Nanobody variants against a Kineosporia MmcQ/YjbR family DNA-binding protein

Target sequence: MDEVEVRAIALGLPETREQPHFAMTSFRVRGSIFATMPAERDSVHVFVPEEDVHNAVAEQPDSCEELWWGQKLDGVRVKLAGTDPSLVNWLLIAAWRQKAPKKLVADWLETNAEV

Starting nanobody (VHH): EVQLVESGGGLVQPGGSLRLSCAASGRPFSLIAMAWYRQAPGKGRELVAGIRILDTTRYADSVKGRFTISRDNAKNTLYLQMNSLRPEDTAVYYCAAISMYVDVRRGGFPGIDDYWGQGTLVTVSS

Structure prediction before any mutation:
């Protein structure tokens, strides 16, 4: 997958905006960052809880690695070349869901959520 | 990318109890809802009980007060506790689940993938 596909997924999430963030670009919901891409646009940094990081690394260890800020595990770095777009799709939803207001999340899930 | 495997079915007398289990593997963390369906001989598949990501539960009227759905997120396992079983509860019981994705081909509208187990037979007879 490539940066165009990352943008298509991230900007498909309710109230998501792309904004510059230092030398990177960022995806934000109501101002809160949930993902970034470095200047090279060859990876995406997805800020998810520790459980989601471990699940992603376990599934695709060649493409996913832990993303640390000092001693804090912030999320997962995903190499875009050769990566399954469905993994990145799910990771971006998980990150957005962590930052978005609970009513916004519930409304989005309700659109399709009858089992 | 999600696999569901049911267990716990069997033969039980009327008034008895069974506990069904559904183990989820692959990407069980991507699931937003899970449910039990059943299909009796000669009938269509019907919802028995469902549970959503925020633990909101729903039951068919025919099982309310007798069946309890629950989920163990640490084990990625869905349960159905079936009490006061009746002959009309005889069916193949299926575990079902859904995940959600951003459908980029539909301008970012939510898309759904659904998953089904192979089923476990419950027979209630004397």
């Amino acid at each position: 997958m490539d940066e165009v596909e990352v943008r298509a997924i991230a900007l498909g999430l309710p109230e998501t905006r792309e904004q510059p963030h230092f030398a990177m670009t960022s995806f934000r919901v109501r101002g809160s960052i949930f993902a970034t891409m470095p200047a090279e646009r060859d990876s995406v940094h997805v800020f998810v809880p520790e459980e989601d990081v471990h699940n992603a690394v376990a599934e695709q260890p060649d493409s996913c690695e832990e993303l640390w800020w000092g001693q804090k595990l912030d999320g997962v770095r995903v190499k875009l070349a050769g990566t399954d777009p469905s993994l990145v799709n799910w990771l971006l939803i998980a990150a957005w869901r962590q930052k978005a207001p609970k009513k916004l999340v519930a409304d989005w899930l309700e659109t399709n959520a009858e089992v | 990318e999600v696999q569901l495997v049911e267990s716990g079915g069997g033969l039980v007398q009327p008034g008895g109890s069974l506990r069904l289990s559904c183990a989820a593997s692959g990407r069980p963390f991507s699931l937003i809802a899970m449910a039990w369906y059943r299909q009796a001989p000669g009938k269509g598949r019907e919802l028995v009980a469902g549970i959503r990501i925020l633990d909101t539960t729903r039951y068919a009227d025919s099982v309310k007060g007798r069946f309890t759905i629950s989920r163990d997120n640490a084990k990625n396992t869905l349960y159905l506790q079936m009490n006061s079983l009746r002959p009309e509860d005889t069916a193949v019981y299926y575990c079902a689940a859904i995940s959600m994705y951003v459908d980029v081909r539909r301008g970012g509208f939510p898309g759904i993938d659904d998953y089904w187990g192979q089923g476990t037979l419950v027979t209630v007879s004397s």

The site on this MmcQ/YjbR protein was mostly helical. Target I9, G12, L13, I93 and W108 formed a hydrophobic patch under the binder's CDR3, while CDR1 lay against target W90. The target's C-terminal stretch, N112 to V115, met the CDRs and part of the framework.

Numbering is sequential along each chain and follows no antibody scheme. All structures and outcomes here were computed, and none was confirmed by experiment. Each mutant was made from the best design so far, the baseline, and compared with it.

The first mutant was I53M/Y101H/P110I, and its predicted affinity was far worse. It could not be placed reliably on the target. Binder P110 had rested on target W108 and N112, whereas binder I53 and Y101 made only marginal contact. Losing the proline may have changed the shape of CDR3, but the three mutations were not separated.

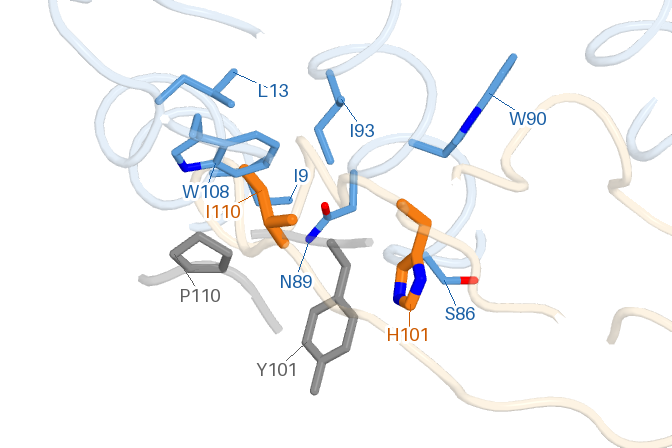
P110I and Y101H are overlaid on the baseline pose near target N89, I93 and W108, with old side chains gray, new ones orange and target residues blue. In every panel, a dashed line is a polar contact in that particular model; the text follows the consensus of the predictions, so the two can differ.

Under V102I/I112H, predicted binding was about the same, and the baseline stayed. Binder I102 kept the valine's contacts with target I9, G12, L13, I93 and W108, plus its backbone hydrogen bond to target N89, so the patch apparently had room for another carbon. Binder H112 only grazed target N112, where the isoleucine had packed.

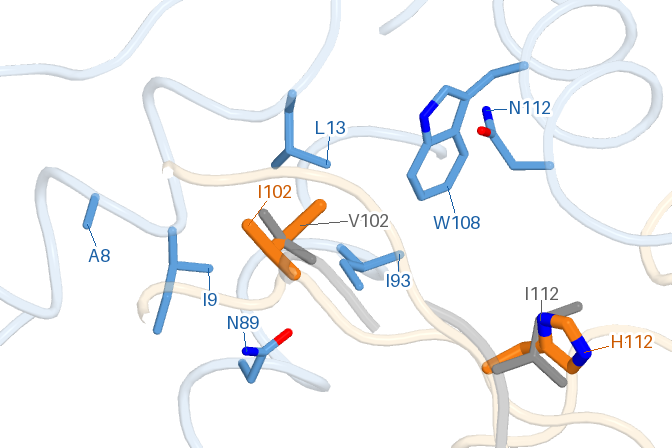
V102I and I112H are shown with target I9, L13, I93, W108 and N112.

S30D/V102A greatly weakened predicted affinity, leaving no dependable pose. Alanine at binder 102 would fill much less of the hydrophobic patch, and aspartate would put a charge where binder S30 had lain against target W90. Either could have been responsible.

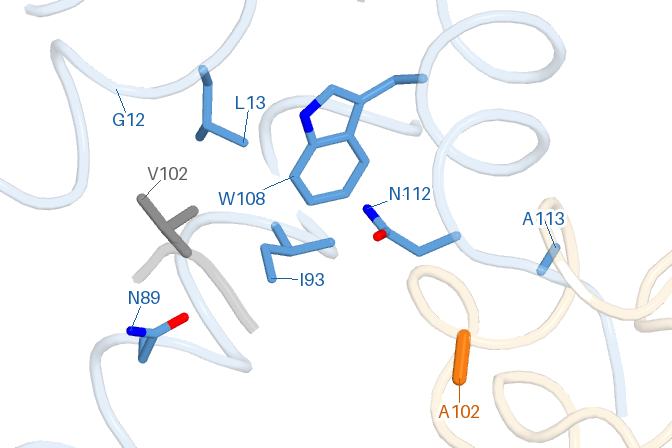
V102A is overlaid on the baseline pose among target G12, L13, I93 and W108.

The consequence of I98K/I112S was much stronger predicted binding, and this became the baseline. Binder I98 had packed against target A113 and V115. The lysine lay along target N112, E114 and V115 and hydrogen-bonded to the E114 backbone. A long, positive side chain plausibly suited this acidic chain end. Binder S112 gave up most of the isoleucine's contact with target N112, so the lysine looked the likelier contributor, though neither mutation was tested alone. CDR1 also shifted: binder R27 and P28 replaced F29 on target W90, and the binder S30 backbone bonded to target R97.

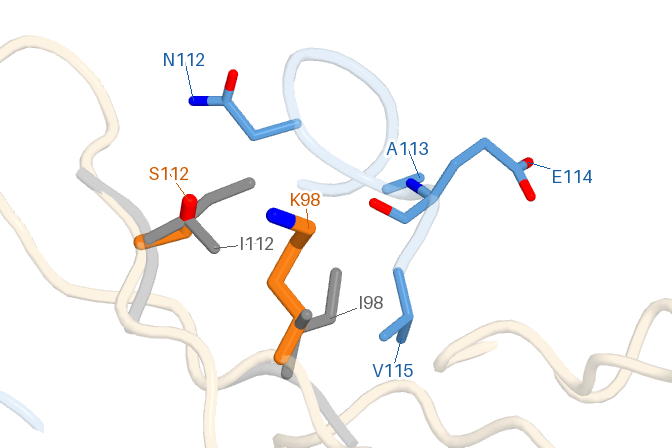
I98K and I112S are shown beside target N112, A113, E114 and V115.

Next came I32S/R52G/P110V, and modelled affinity worsened. Glycine removed binder R52's salt bridges to target E110 and E114. Binder V110 still met target W108 but lacked the proline's contact with target T111 and its backbone hydrogen bond to target N112. Binder position 32 had no consistent contact either way. The lost interactions, or looser loops, could explain the drop.

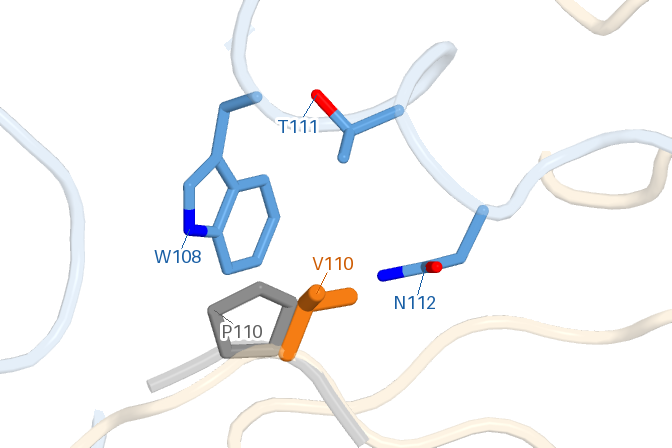
P110V is shown with target W108, T111 and N112.

Binding under R27N/Y101H was predicted to be severely impaired. Binder R27 had lain on target W90, which the shorter asparagine hardly reached. Binder P28 and L31 also left that ring as F29 returned, and binder S30 lost its bond to target R97. Binder position 101 stayed peripheral. The contacts pointed toward a disturbed CDR1, although Y101H had also been in the poor first mutant and could not be cleared.

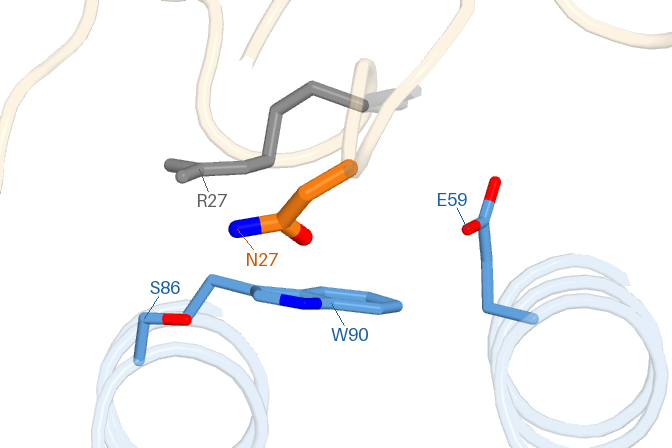
R27N is shown with target E59, S86 and W90.

P28I/S30Q/L54H sharply lowered expected affinity, and no trustworthy complex emerged. In the baseline, binder P28 sat on target W90, the binder S30 backbone bonded to target R97, and binder L54 covered target A106. The mutations removed a rigid residue, enlarged a small one and made a hydrophobic one more polar, so there were several possible causes.

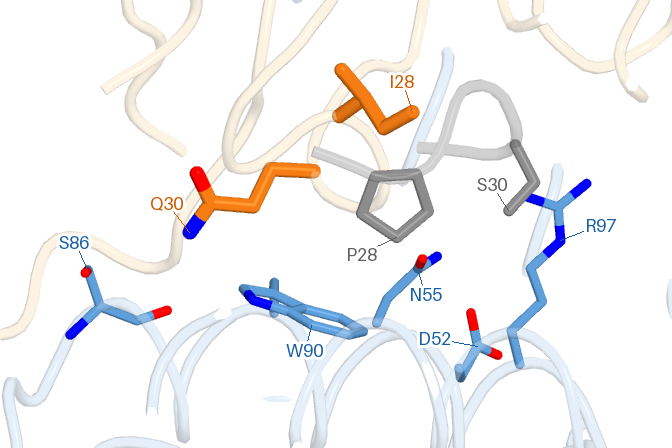
S30Q and P28I are overlaid on the baseline pose near target N55, W90 and R97.

The result of G111I alone was much weaker predicted binding. Binder G111 had only brushed target N112, and the isoleucine found no lasting contact, while neighboring binder P110 lost its backbone hydrogen bond to that asparagine. Glycine permits backbone angles that a branched residue resists, so its job was probably to let CDR3 turn.

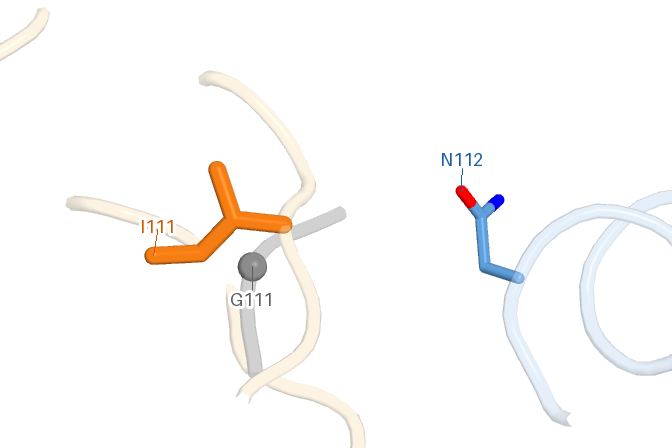
G111I is shown beside target N112.

With R27K/I53E/G107L, computed affinity fell steeply. Binder K27 left target W90 for a salt bridge to target D84 and a hydrogen bond to S86. Binder E53 traded packing on target L109 for a salt bridge to target R97, and binder L107 lost the glycine's faint contact with target G12. As in the R27N mutant, binder P28 and L31 came off target W90 and binder S30 lost its backbone bond. The new charge pairs apparently did not make up for what was displaced.

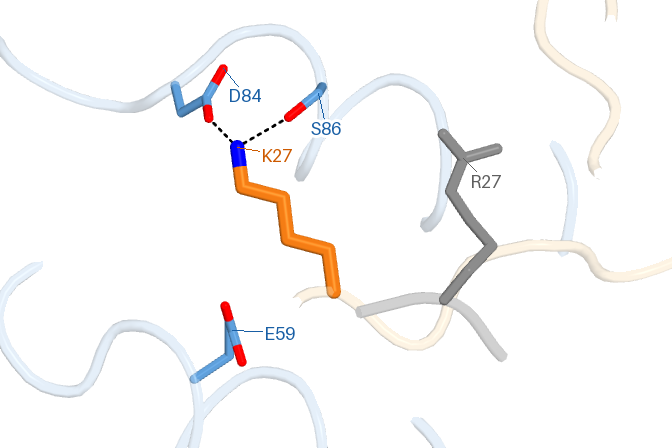
R27K is shown near target E59, D84 and S86, with the old binder overlaid on the new pose.

Predicted binding improved under M100V, which was carried forward. In the baseline, binder M100 packed only against target N112, while the valine also engaged target W108 and L109. A compact, branched side chain probably fitted this helix face better than flexible methionine. Binder L31 also gained contact with target I93, and the improvement came despite lost hydrogen bonds from binder K98 and P110.

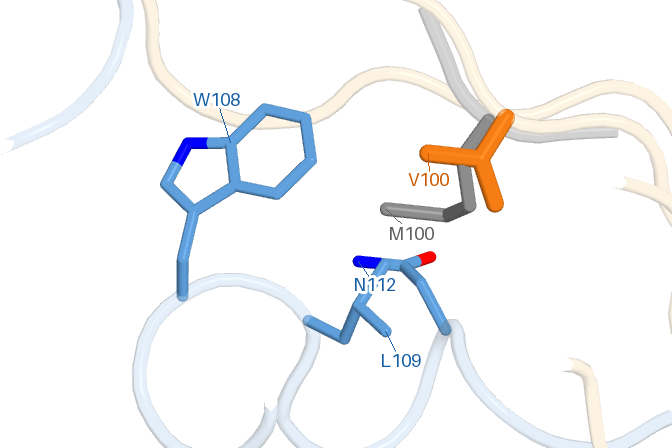
M100V is shown against target W108, L109 and N112.

K98S drastically weakened predicted affinity and left the binder without a reliable placement. This single mutation isolated the value of binder K98. Serine is short and uncharged, and presumably could neither span target N112, E114 and V115 nor complement the negative charge there.

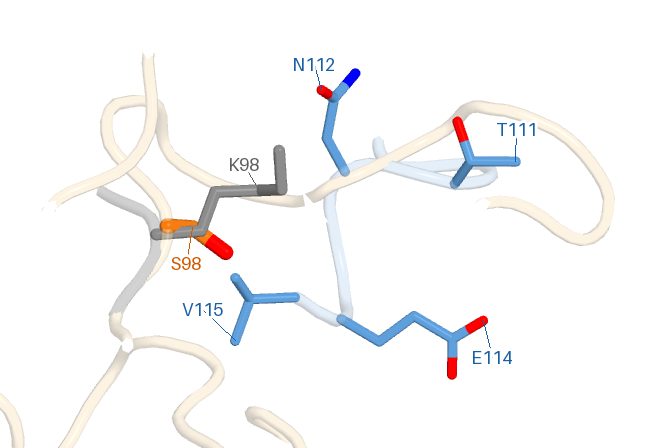
K98S is overlaid on the baseline pose beside target N112, E114 and V115.

The effect of M34T/R52S/D114V was stronger modelled binding, and all three joined the baseline. Binder S52 gave up the arginine's salt bridge to target E114, and binder positions 34 and 114 stayed at the fringe of target V115. The gains appeared elsewhere: binder A33 met target V115, binder L54 met target A113, and binder K98 regained its bond to the target E114 backbone. The target's tail may have settled better, though no single mutation could be credited. Binder R52 was dispensable here, which cautioned against blaming its salt bridges for the I32S/R52G/P110V result.

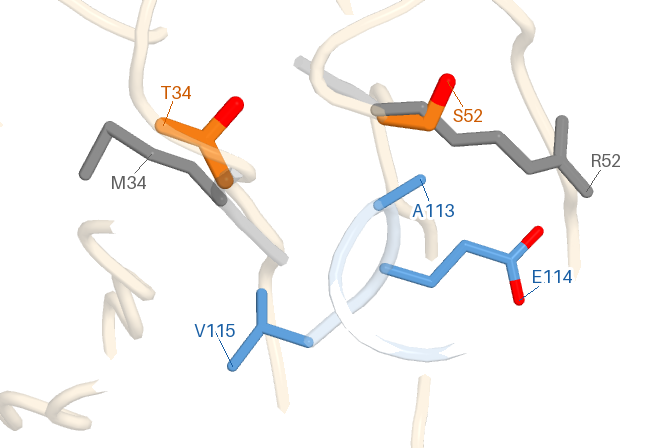
R52S and M34T are shown with target A113, E114 and V115.

For S99Y/F109R/V114L, predicted affinity was roughly maintained, and the baseline was kept. Binder position 99 had no persistent contact before or after, while binder 109 and 114 only skimmed target W108 and V115, respectively. Their peripheral location probably explained the tolerance. Binder R27 lost its packing on target W90 and binder S30 its bond to target R97, so those contacts were not indispensable by themselves.

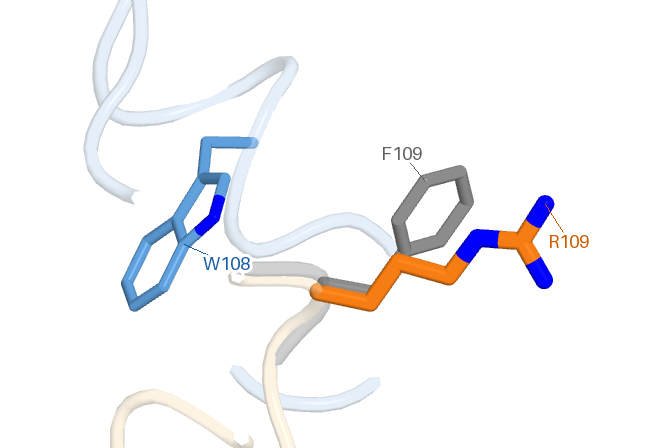
F109R is shown beside target W108.

Under G26K/S30E/V102W, expected binding was badly impaired, with no credible pose. Tryptophan was probably too large for the patch that had accepted valine and isoleucine at binder 102. However, binder S30 again became acidic, and binder G26, near target E59, lost its flexibility, so size was only one candidate.

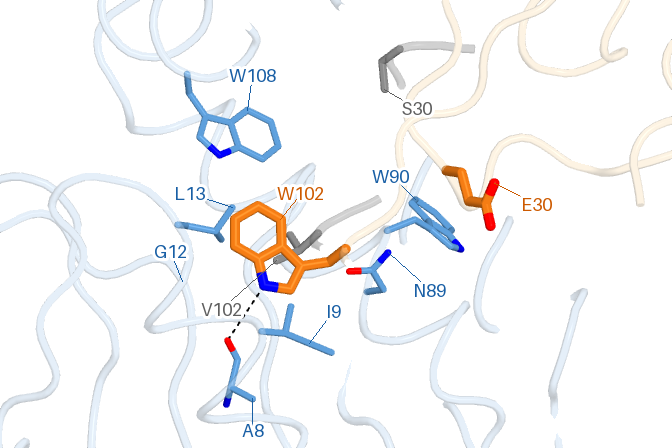
V102W and S30E are overlaid on the baseline pose near target I9, L13, W90 and W108.

V100I/V104I left predicted affinity essentially as it was and was not adopted. Binder I100 retained contact with target W108, L109 and N112, and binder I104 with target A8 and I9. Both sites seemed to accept a slightly larger branched side chain without rewarding it.

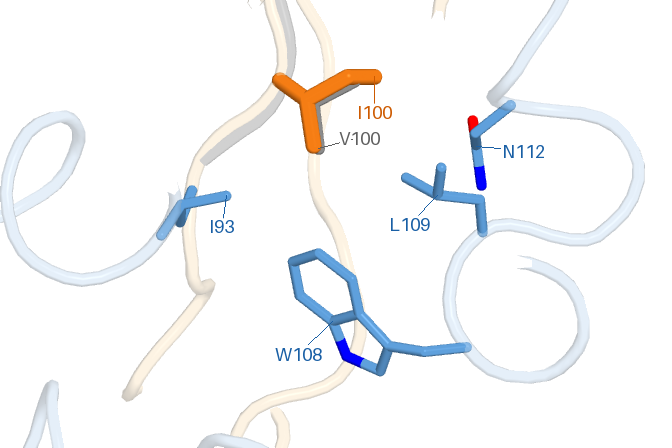
V100I is shown with target I93, W108, L109 and N112.

The consequence of V100P was far weaker predicted binding, and no convincing complex formed. Binder V100 had packed against target W108, L109 and N112. Proline is similar in size but restricts the backbone and lacks an amide hydrogen, so it probably distorted this part of CDR3.

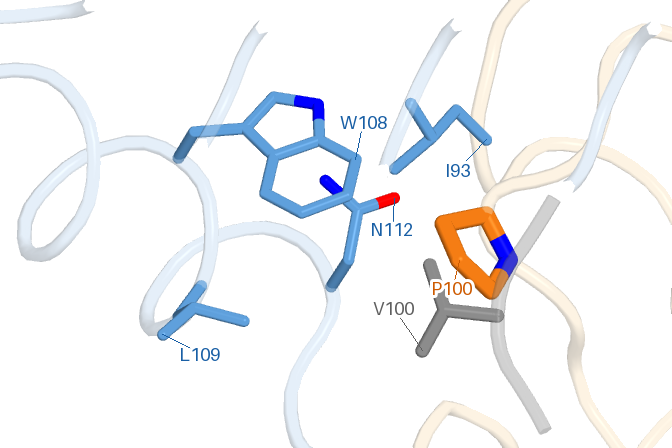
V100P is overlaid on the baseline pose near target W108, L109 and N112.

The best design overall carried M34T/R52S/I98K/M100V/I112S/D114V. It had a confidently modelled interface and was predicted to bind far better than the start.

Its sequence: EVQLVESGGGLVQPGGSLRLSCAASGRPFSLIATAWYRQAPGKGRELVAGISILDTTRYADSVKGRFTISRDNAKNTLYLQMNSLRPEDTAVYYCAAKSVYVDVRRGGFPGSDVYWGQGTLVTVSS

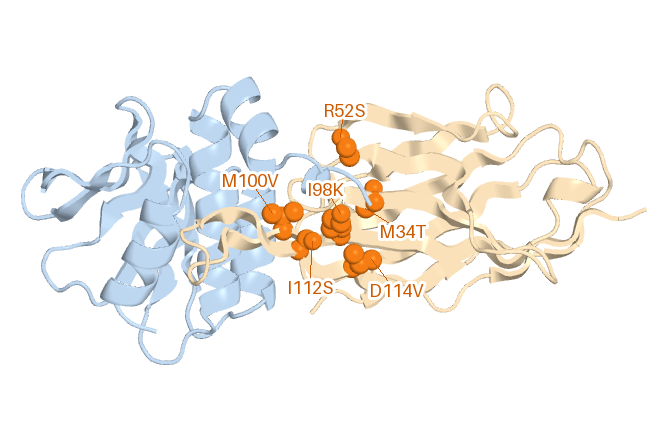
The whole final complex is shown with the target pale blue, the binder pale orange and side chains that differ from the start as orange spheres.

Against the target's helices, the predictions favored medium-sized, branched hydrophobic residues in CDR3. Valine or isoleucine served at binder 100 against target W108 and L109, at binder 102 in the patch around target L13 and I93, and at binder 104 against target A8 and I9. At the acidic tail they favored lysine at binder 98, accompanied in the final model by binder Y37 bonding to the target V115 backbone and binder R58 pairing with target E114. That model also kept binder R27, P28 and L31 around target W90, and hydrophobic binder I53 and L54 on target L109 and A113.

The predictions argued most directly against serine at binder 98, proline at 100 and isoleucine in place of G111. With less certainty, because the mutations came in groups, they disfavored very small or very large residues at binder 102, acidic or larger ones at 30, polar ones at 53 and 54, and replacing binder R27, P28, Y101 or P110. Overall, they appeared to favor close packing and preserved loop shape over extra salt bridges.